# Substitutions in a minibinder against an EthD domain-containing protein

The target is a bacterial EthD domain-containing protein.

Target sequence: MYRLTVLYGHPEDPAAFDEYYAETHIPLARKMKGLTGWTIGHCEAAEDGGKPPYYMIVGLYAESREALEAILASPEGRATVDDVPNFATGGAWFFFDDEQPIIPVSLS

Starting binder sequence: SVYNIPPELHEEMVEALREESEELAEEFEGGNLNDVVLPNVLLIQSILYGAFIGVTVAAREYRSKKTGKPVYELTIKVDKKYRRR

The two are predicted to dock like this:
């Protein structure tokens, strides 16, 4: 499966980031069609209470590179990606790869 | 920003992009991604990642302290044994 991973840096205001992401970004991104998976996870604090290197990790999945590129090139995909600078005050990193399952992911 | 690419590889990258989109090829060839929208930066990243073996492409977005506007960067790392797929 082809994957886009997004690593969001620590935002200036984590509460504002979470509110915007849930109330504006996710509804916008849900208009995209053809994803085979979409996951988000807030990074956990260090044992000493310190911040991890990133704030939130996102995974977007599709059947192939061509499929994910078609989604991102669509009006809905372009609108979703174009929204990222509106809330990512800590910046963002973007990585594409072809995920090789060693033990398949199972979400229930 | 794109730096330290062998001239022959840069030409191959522009050609690979042009096969998909003249617009993306022109935006990449121009070398200044600050005027390119983020969706196009990610499409450039994905196409270049898919077109070559031994080439790593990472994209970053952050906010300029000077202008308050988004800045986009592509970081390209080339293995000595790189080749076109």
């Amino acid at each position: 499966m082809y994957r886009l991973t997004v690593l969001y840096g620590h935002p200036e205001d984590p509460a504002a980031f979470d509110e915007y992401y849930a109330e504006t970004h996710i509804p916008l991104a849900r208009k995209m069609k053809g994803l085979t998976g979409w996951t988000i996870g807030h990074c956990e604090a260090a044992e000493d209470g310190g911040k991890p290197p990133y704030y939130m990790i996102v995974g977007l999945y599709a059947e192939s590179r061509e499929a994910l590129e078609a989604i991102l090139a669509s009006p809905e995909g372009r609108a979703t990606v174009d929204d990222v600078p509106n809330f990512a005050t800590g910046g963002a990193w973007f990585f594409f790869d072809d995920e090789q399952p060693i033990i398949p992911v199972s979400l229930s | 920003s794109v730096y330290n690419i062998p001239p022959e590889l840069h030409e191959e990258m522009v050609e690979a992009l042009r096969e998909e989109s003249e617009e993306l090829a022109e935006e990449f060839e121009g070398g200044n991604l600050n005027d390119v929208v983020l969706p196009n930066v990610l499409l450039i990243q994905s196409i270049l990642y898919g077109a070559f073996i031994g080439v790593t492409v990472a994209a970053r977005e952050y906010r300029s302290k000077k202008t308050g506007k988004p800045v986009y960067e592509l970081t390209i790392k080339v293995d000595k044994k790189y080749r076109r797929r």

All structures and outcomes here are computed predictions, with no experimental confirmation.

## 1. P39S

How does the P39S variant stack up against the starting design on predicted binding?

Ahead of it, so it becomes the working design. Pro39, in the binder's third helix, rests against target Arg78, Val81 and Asp82. Serine stays against the first two and hydrogen-bonds to Arg78 and Asp82, while the binder backbone at Leu38 and Ser39 also bonds to target Asp82. Proline has neither a hydroxyl nor a backbone NH, so the gain plausibly comes from giving these charged residues polar partners.

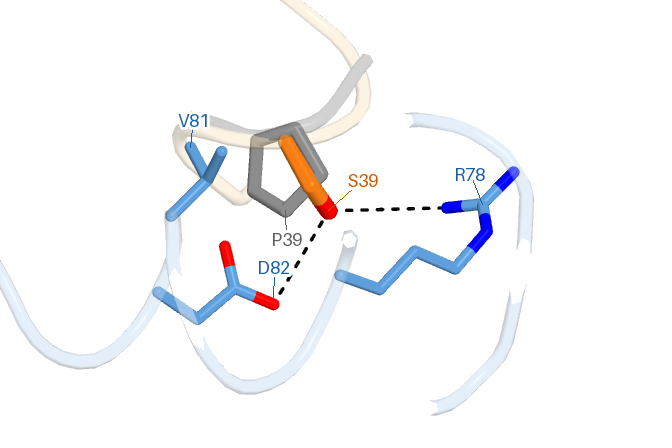
P39S beside target Arg78, Val81 and Asp82, with the old side chain in gray, the new one in orange and target residues in blue. Each close-up shows one of several predicted models, with close polar atoms joined by dashes; the description keeps to bonds found in a majority of the models.

## 2. E61N

What is the call on E61N: keep, cut or indifferent?

Cut; predicted binding worsens. Glu61, in the binder's first strand, pairs its backbone with target Ala92 and leans on target Pro85. Asparagine preserves the pairing, but both it and binder Pro70 lose touch with Pro85. The shorter side chain probably cannot reach that ring.

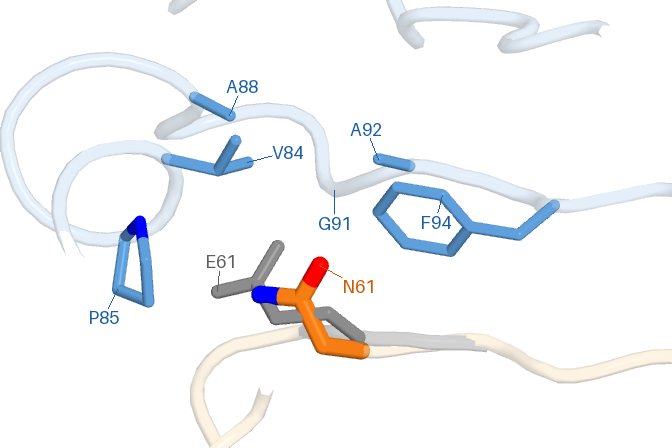
E61N with nearby target residues, including Pro85, Ala92 and Phe94.

## 3. R60D

If I am considering ordering R60D, should I expect it to bind better or worse than the working design?

Far worse; predicted binding drops sharply. Arg60, in the binder's first strand, lies against target Trp93, whereas aspartate finds no lasting partner. Binder Gln45 loses its hydrogen bond to the target Phe94 backbone, binder Gln45 and Tyr49 leave target Phe96, and binder Glu20 ends up near the like-charged target Glu69. A long, positive side chain likely suits the tryptophan ring much better than a short acid does.

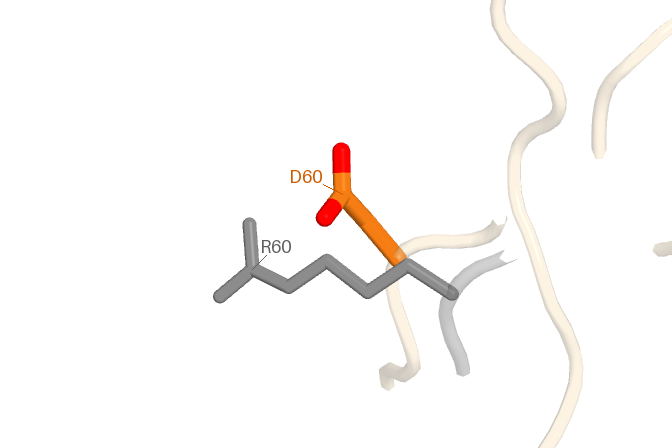
R60D with the old binder laid onto the new pose and no target residue near enough to draw.

## 4. S46M

Could you tell me whether S46M is predicted to make this a weaker binder?

Yes, a much weaker one in the prediction. Ser46, in the binder's third helix, hydrogen-bonds to target Glu69 and fits against both it and Phe96. With methionine, the binder cannot be placed reliably on the target, so its contacts are unknown. Added bulk and the missing hydroxyl are both plausible causes.

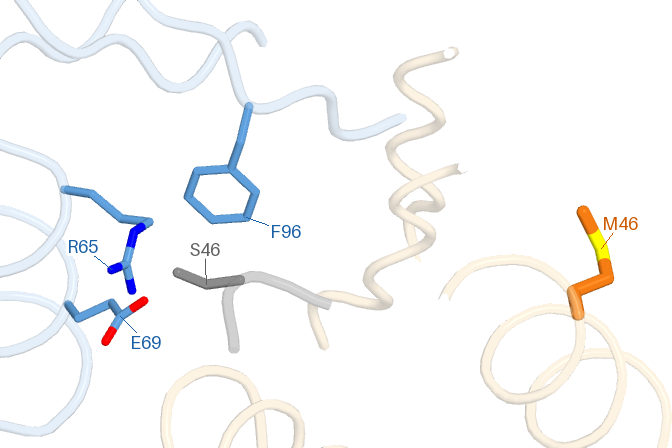
S46M laid onto the earlier design's pose, near target Arg65, Glu69 and Phe96.

## 5. S39D

How does S39D compare with the working design on modelled binding?

Far behind it. Binder Ser39 hydrogen-bonds to target Arg78 and Asp82, but the aspartate variant yields no dependable arrangement of the complex. The site may be too tight for a larger side chain, and a negative charge beside target Asp82 could add to the trouble.

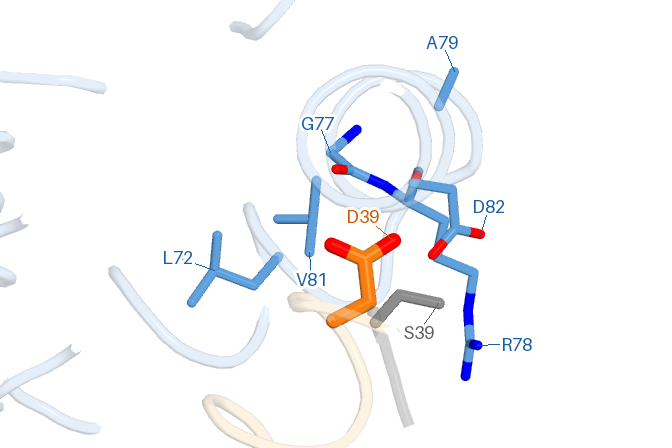
S39D laid onto the earlier design's pose, among target residues including Arg78, Val81 and Asp82.

## 6. L42Y

Is L42Y one to keep, one to cut, or neither?

Cut it; computed binding worsens greatly. Leu42, in the binder's third helix, nestles against the hydrophobic target residues Val81 and Phe94. Tyrosine leaves the binder's position uncertain. A rigid ring with a polar tip probably fits poorly in the space that leucine fills.

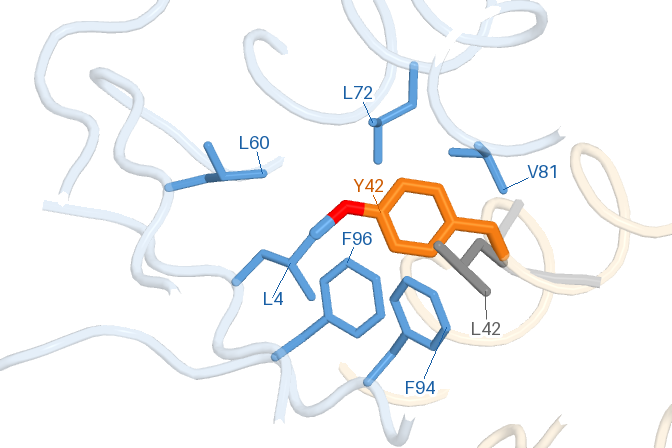
L42Y among target residues including Leu4, Leu72, Val81, Phe94 and Phe96.

## 7. S39Q

Before I order S39Q, is it expected to bind better or worse than the working design?

Much worse; expected binding falls steeply. The prediction settles on no trustworthy complex, so it cannot show what becomes of binder Ser39's bonds to target Arg78 and Asp82. Glutamine is neutral yet fares badly, as aspartate does, which suggests that size matters here and charge alone is not the explanation.

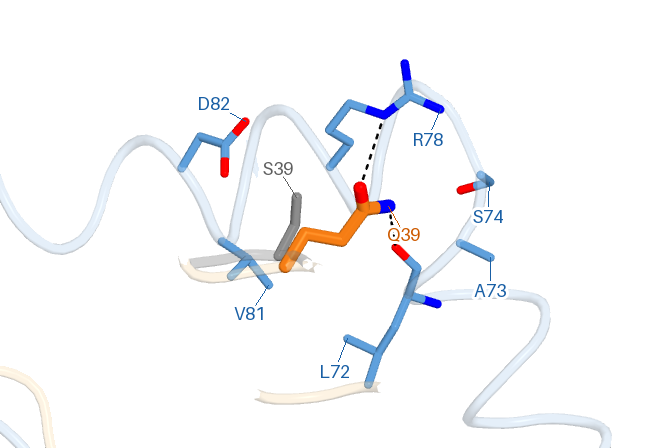
S39Q with target residues including Leu72, Arg78, Val81 and Asp82.

## 8. L42W

Might L42W make this a weaker binder in the prediction?

Yes, it is predicted to be far weaker. Where binder Leu42 sits against target Val81 and Phe94, tryptophan gives no reliable placement to inspect. Together with the tyrosine result, this suggests that the patch has no room for a large aromatic ring.

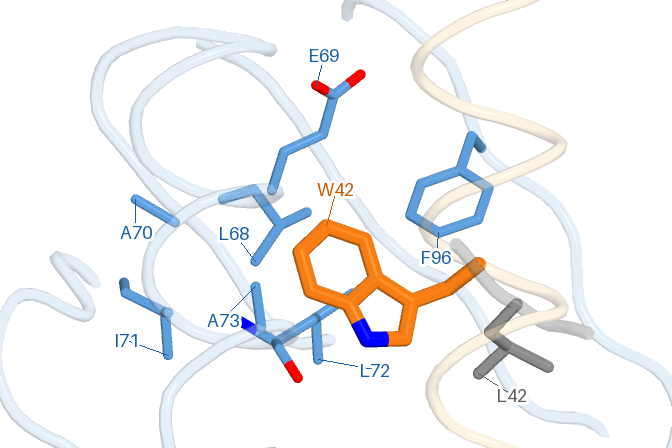
L42W laid onto the earlier design's pose, near target residues including Glu69, Leu72, Ala73 and Phe96.

## 9. L43V

Where does L43V stand against the working design on predicted binding?

Behind it. Leu43, in the binder's third helix, reaches Leu72 and Ala73 on a target helix. Valine gives up both contacts and only grazes target Arg78. It is still hydrophobic, but apparently too short to span the gap.

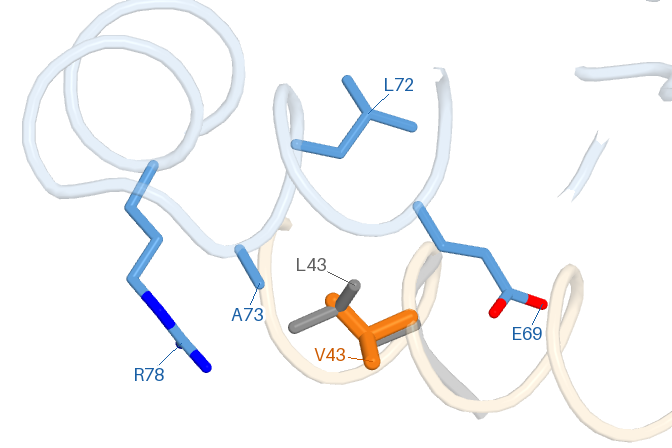
L43V beside target Glu69, Leu72, Ala73 and Arg78.

## 10. A59V+R60L

What is the verdict on A59V+R60L: keep, cut or indifferent?

Cut; modelled binding is much poorer. In the binder's first strand, Ala59 touches target Phe94 and pairs with its backbone, while Arg60 lies on target Trp93. The double variant has no well-defined position on the target. Valine may crowd the strand pairing, or leucine may replace arginine poorly, but the two effects cannot be separated.

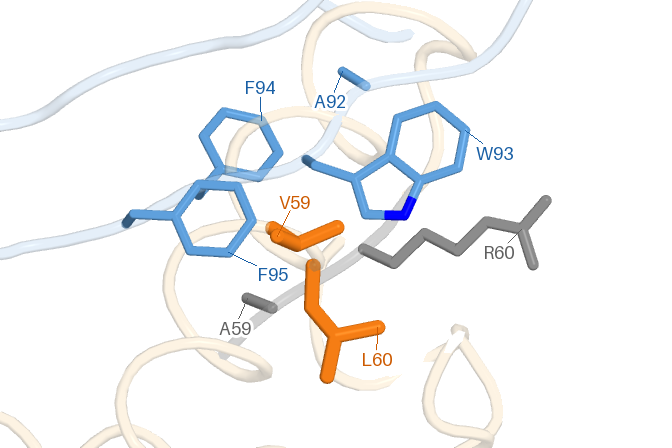
A59V+R60L laid onto the earlier design's pose, along target Ala92, Trp93, Phe94 and Phe95.

## 11. R63P

Suppose I order R63P: is it predicted to bind better or worse than the working design?

Better; predicted binding improves, and R63P joins P39S in the working design. Arg63, in the binder's first strand, hydrogen-bonds to the backbone of target Pro85. Proline trades that bond for contact with Thr89 in a target loop. Its compact ring may fit the loop well or stiffen this part of the binder.

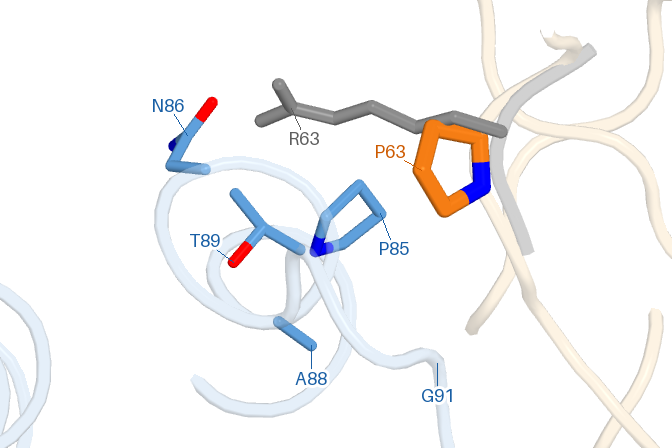
R63P near target residues including Pro85, Ala88 and Thr89.

## 12. V37P+A58T

I wonder, does V37P+A58T weaken predicted binding?

No, predicted binding is in fact stronger, and both substitutions enter the working design. Binder position 37, in a loop, only brushes target Asp82 as either valine or proline. Binder position 58, in the first strand, meets target Phe95 as either alanine or threonine.

The new contacts appear elsewhere: binder Leu42 reaches target Phe96, binder Leu43 meets target Glu69, and binder Ser46 hydrogen-bonds to target Tyr2. The third helix may be seated more snugly, but neither substitution can take the credit alone.

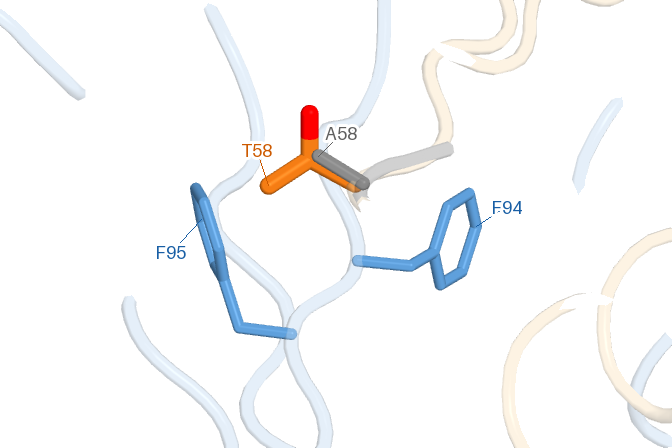
A58T beside target Phe94 and Phe95.

## 13. S46H

How does S46H measure up to the working design on computed binding?

It falls behind. Binder Ser46 hydrogen-bonds to target Tyr2 and Glu69. Histidine touches both without those bonds, stays on target Phe96, and reaches target Arg65, bonding to its backbone. Binder Leu42, Leu43 and Tyr49 lose contact with target Phe96, Glu69 and Tyr2, respectively. Like charges also approach each other, with binder Glu20 near target Glu69 and binder Arg85 near target Arg65. As with methionine, the side chain seems too large for the site.

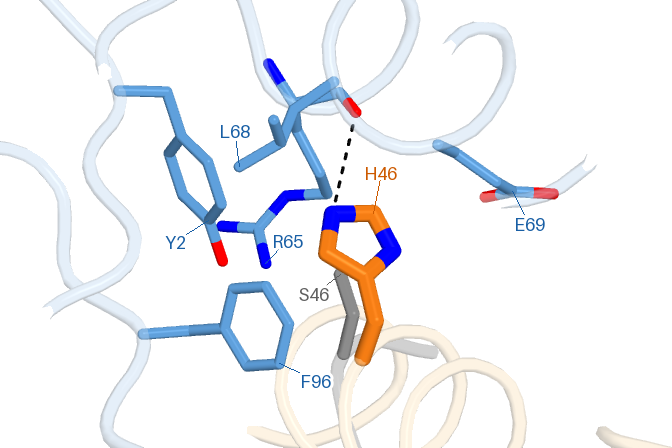
S46H among target Tyr2, Arg65, Leu68, Glu69 and Phe96.

## 14. L43F

Should L43F be kept or cut, or does it make no difference?

Cut; predicted binding declines. Like binder Leu43, phenylalanine contacts target Leu72 and Ala73, but it exchanges target Glu69 for Arg78. Binder Ser46 loses its bond to target Tyr2, and binder Tyr49 loses both its contact with Tyr2 and a hydrogen bond to the target Asp98 backbone. With valine also behind, leucine's intermediate size appears to fit best.

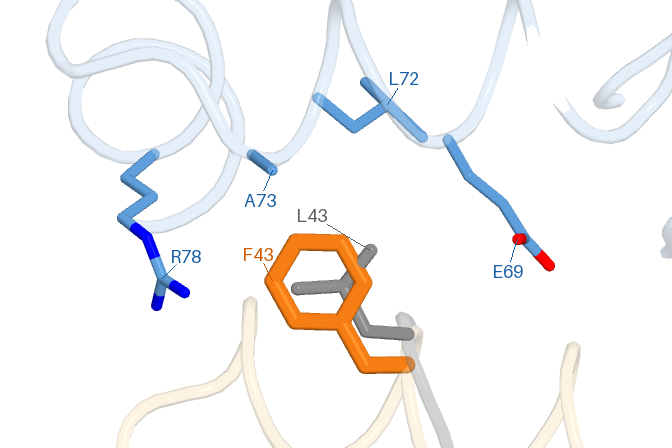
L43F next to target Glu69, Leu72, Ala73 and Arg78.

## 15. R60W

I am weighing an order for R60W. Is its modelled binding better or worse than the working design's?

Far worse; modelled binding drops a long way. Tryptophan at binder position 60 still touches target Trp93, as arginine does. Elsewhere, binder Leu43 leaves target Glu69, and hydrogen bonds vanish between binder Ser46 and target Tyr2 and between binder Tyr49 and the target Asp98 backbone. These losses only partly explain so large a drop. Arginine's charge or flexible reach may matter, since aspartate lacks the same combination.

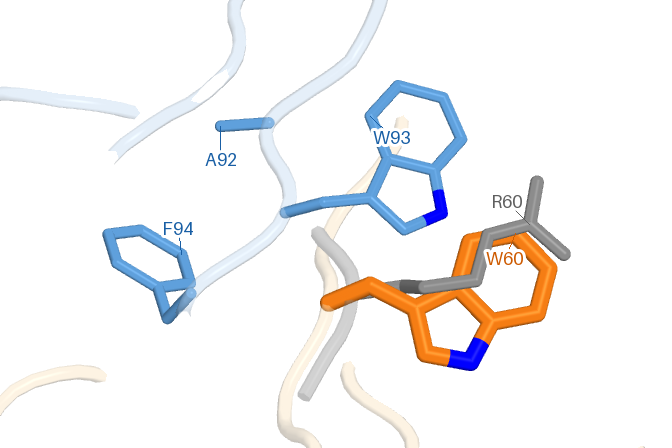
R60W alongside target Ala92, Trp93 and Phe94.

## 16. Q45F

Would Q45F be expected to make this a weaker binder?

Yes, it is expected to be much weaker. Gln45, in the binder's third helix, hydrogen-bonds to the backbone of target Phe94 and lies against Phe94 and Phe96. Phenylalanine touches both and adds target Phe95, but cannot form the bond. Binder Leu43 also parts from target Glu69, and binder Ser46 and Tyr49 from target Tyr2. Extra aromatic contact seems a poor exchange for satisfying a polar backbone group.

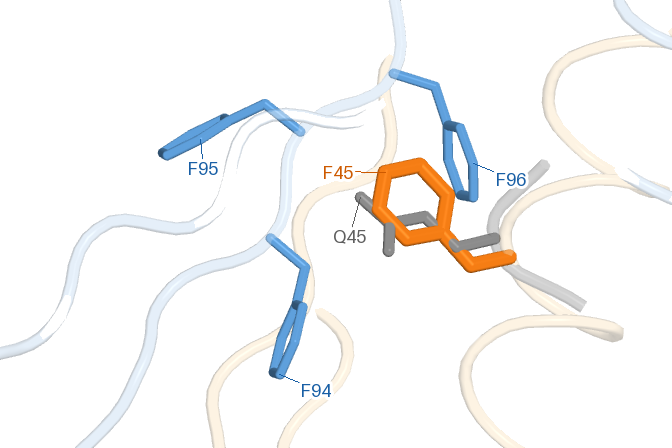
Q45F against target Phe94, Phe95 and Phe96.

## 17. P63Y

How does P63Y rank against the working design on predicted binding?

Behind it, so binder Pro63 stays. Tyrosine keeps proline's contact with target Thr89, and also touches target Pro85 and bonds to its backbone. Binder Glu61 gains a bond to the target Ala92 backbone. However, binder Leu43 loses target Glu69, and binder Tyr49 loses its hydrogen bonds to target Asp98. The local gains may come at the expense of the helix's fit.

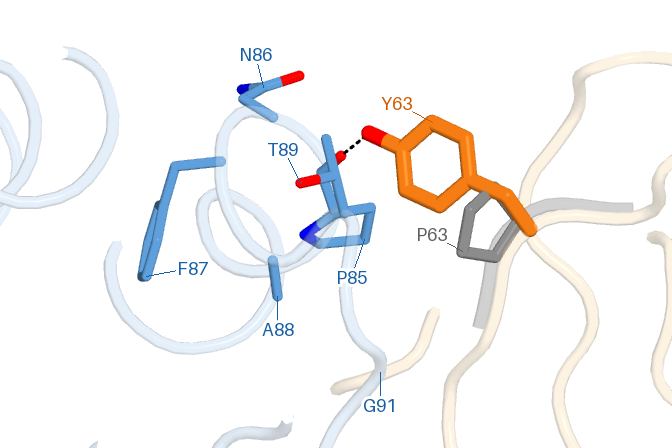
P63Y near target residues including Pro85, Asn86 and Thr89.

## The resulting design

The best design overall carries V37P+P39S+A58T+R63P and is predicted to bind far better than the start.

Final sequence: SVYNIPPELHEEMVEALREESEELAEEFEGGNLNDVPLSNVLLIQSILYGAFIGVTVTAREYPSKKTGKPVYELTIKVDKKYRRR

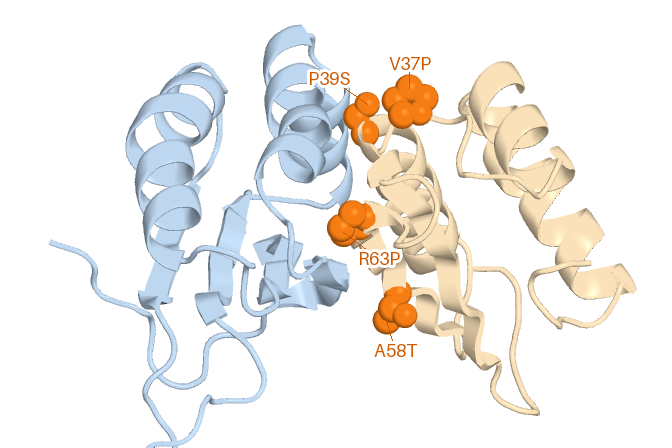
The whole final complex, with the target in pale blue, the binder in pale orange and the side chains that differ from the start as orange spheres.

## What does this target want from a binder?

The predictions favor a binder helix that bridges the target's helices and its aromatic strand, alongside a binder strand whose Ala59 and Glu61 pair with the backbone of target Ala92 and Phe94.

On the binder helix, they favor small hydrogen-bonding side chains at 39 and 46, with serine facing target Asp82 at the former and target Tyr2 and Glu69 at the latter. Leucine suits binder positions 42 and 43, and glutamine at 45 supplies a bond to the target backbone. Binder Leu38, Asn40 and Tyr49 also contribute contacts, though no variant tests them.

On the binder strand, they favor arginine at 60 against target Trp93, glutamate's reach at 61 toward target Pro85, and proline at 63 beside target Thr89. Binder Pro37 and Thr58 are supported only as a pair.

The predictions argue against larger side chains at binder positions 39 and 46, aromatic rings at 42, 43, 45, 60 and 63, and shorter side chains at 43, 60 and 61. They also suggest judging each substitution across the whole interface, because a new contact at one position can come with losses at others.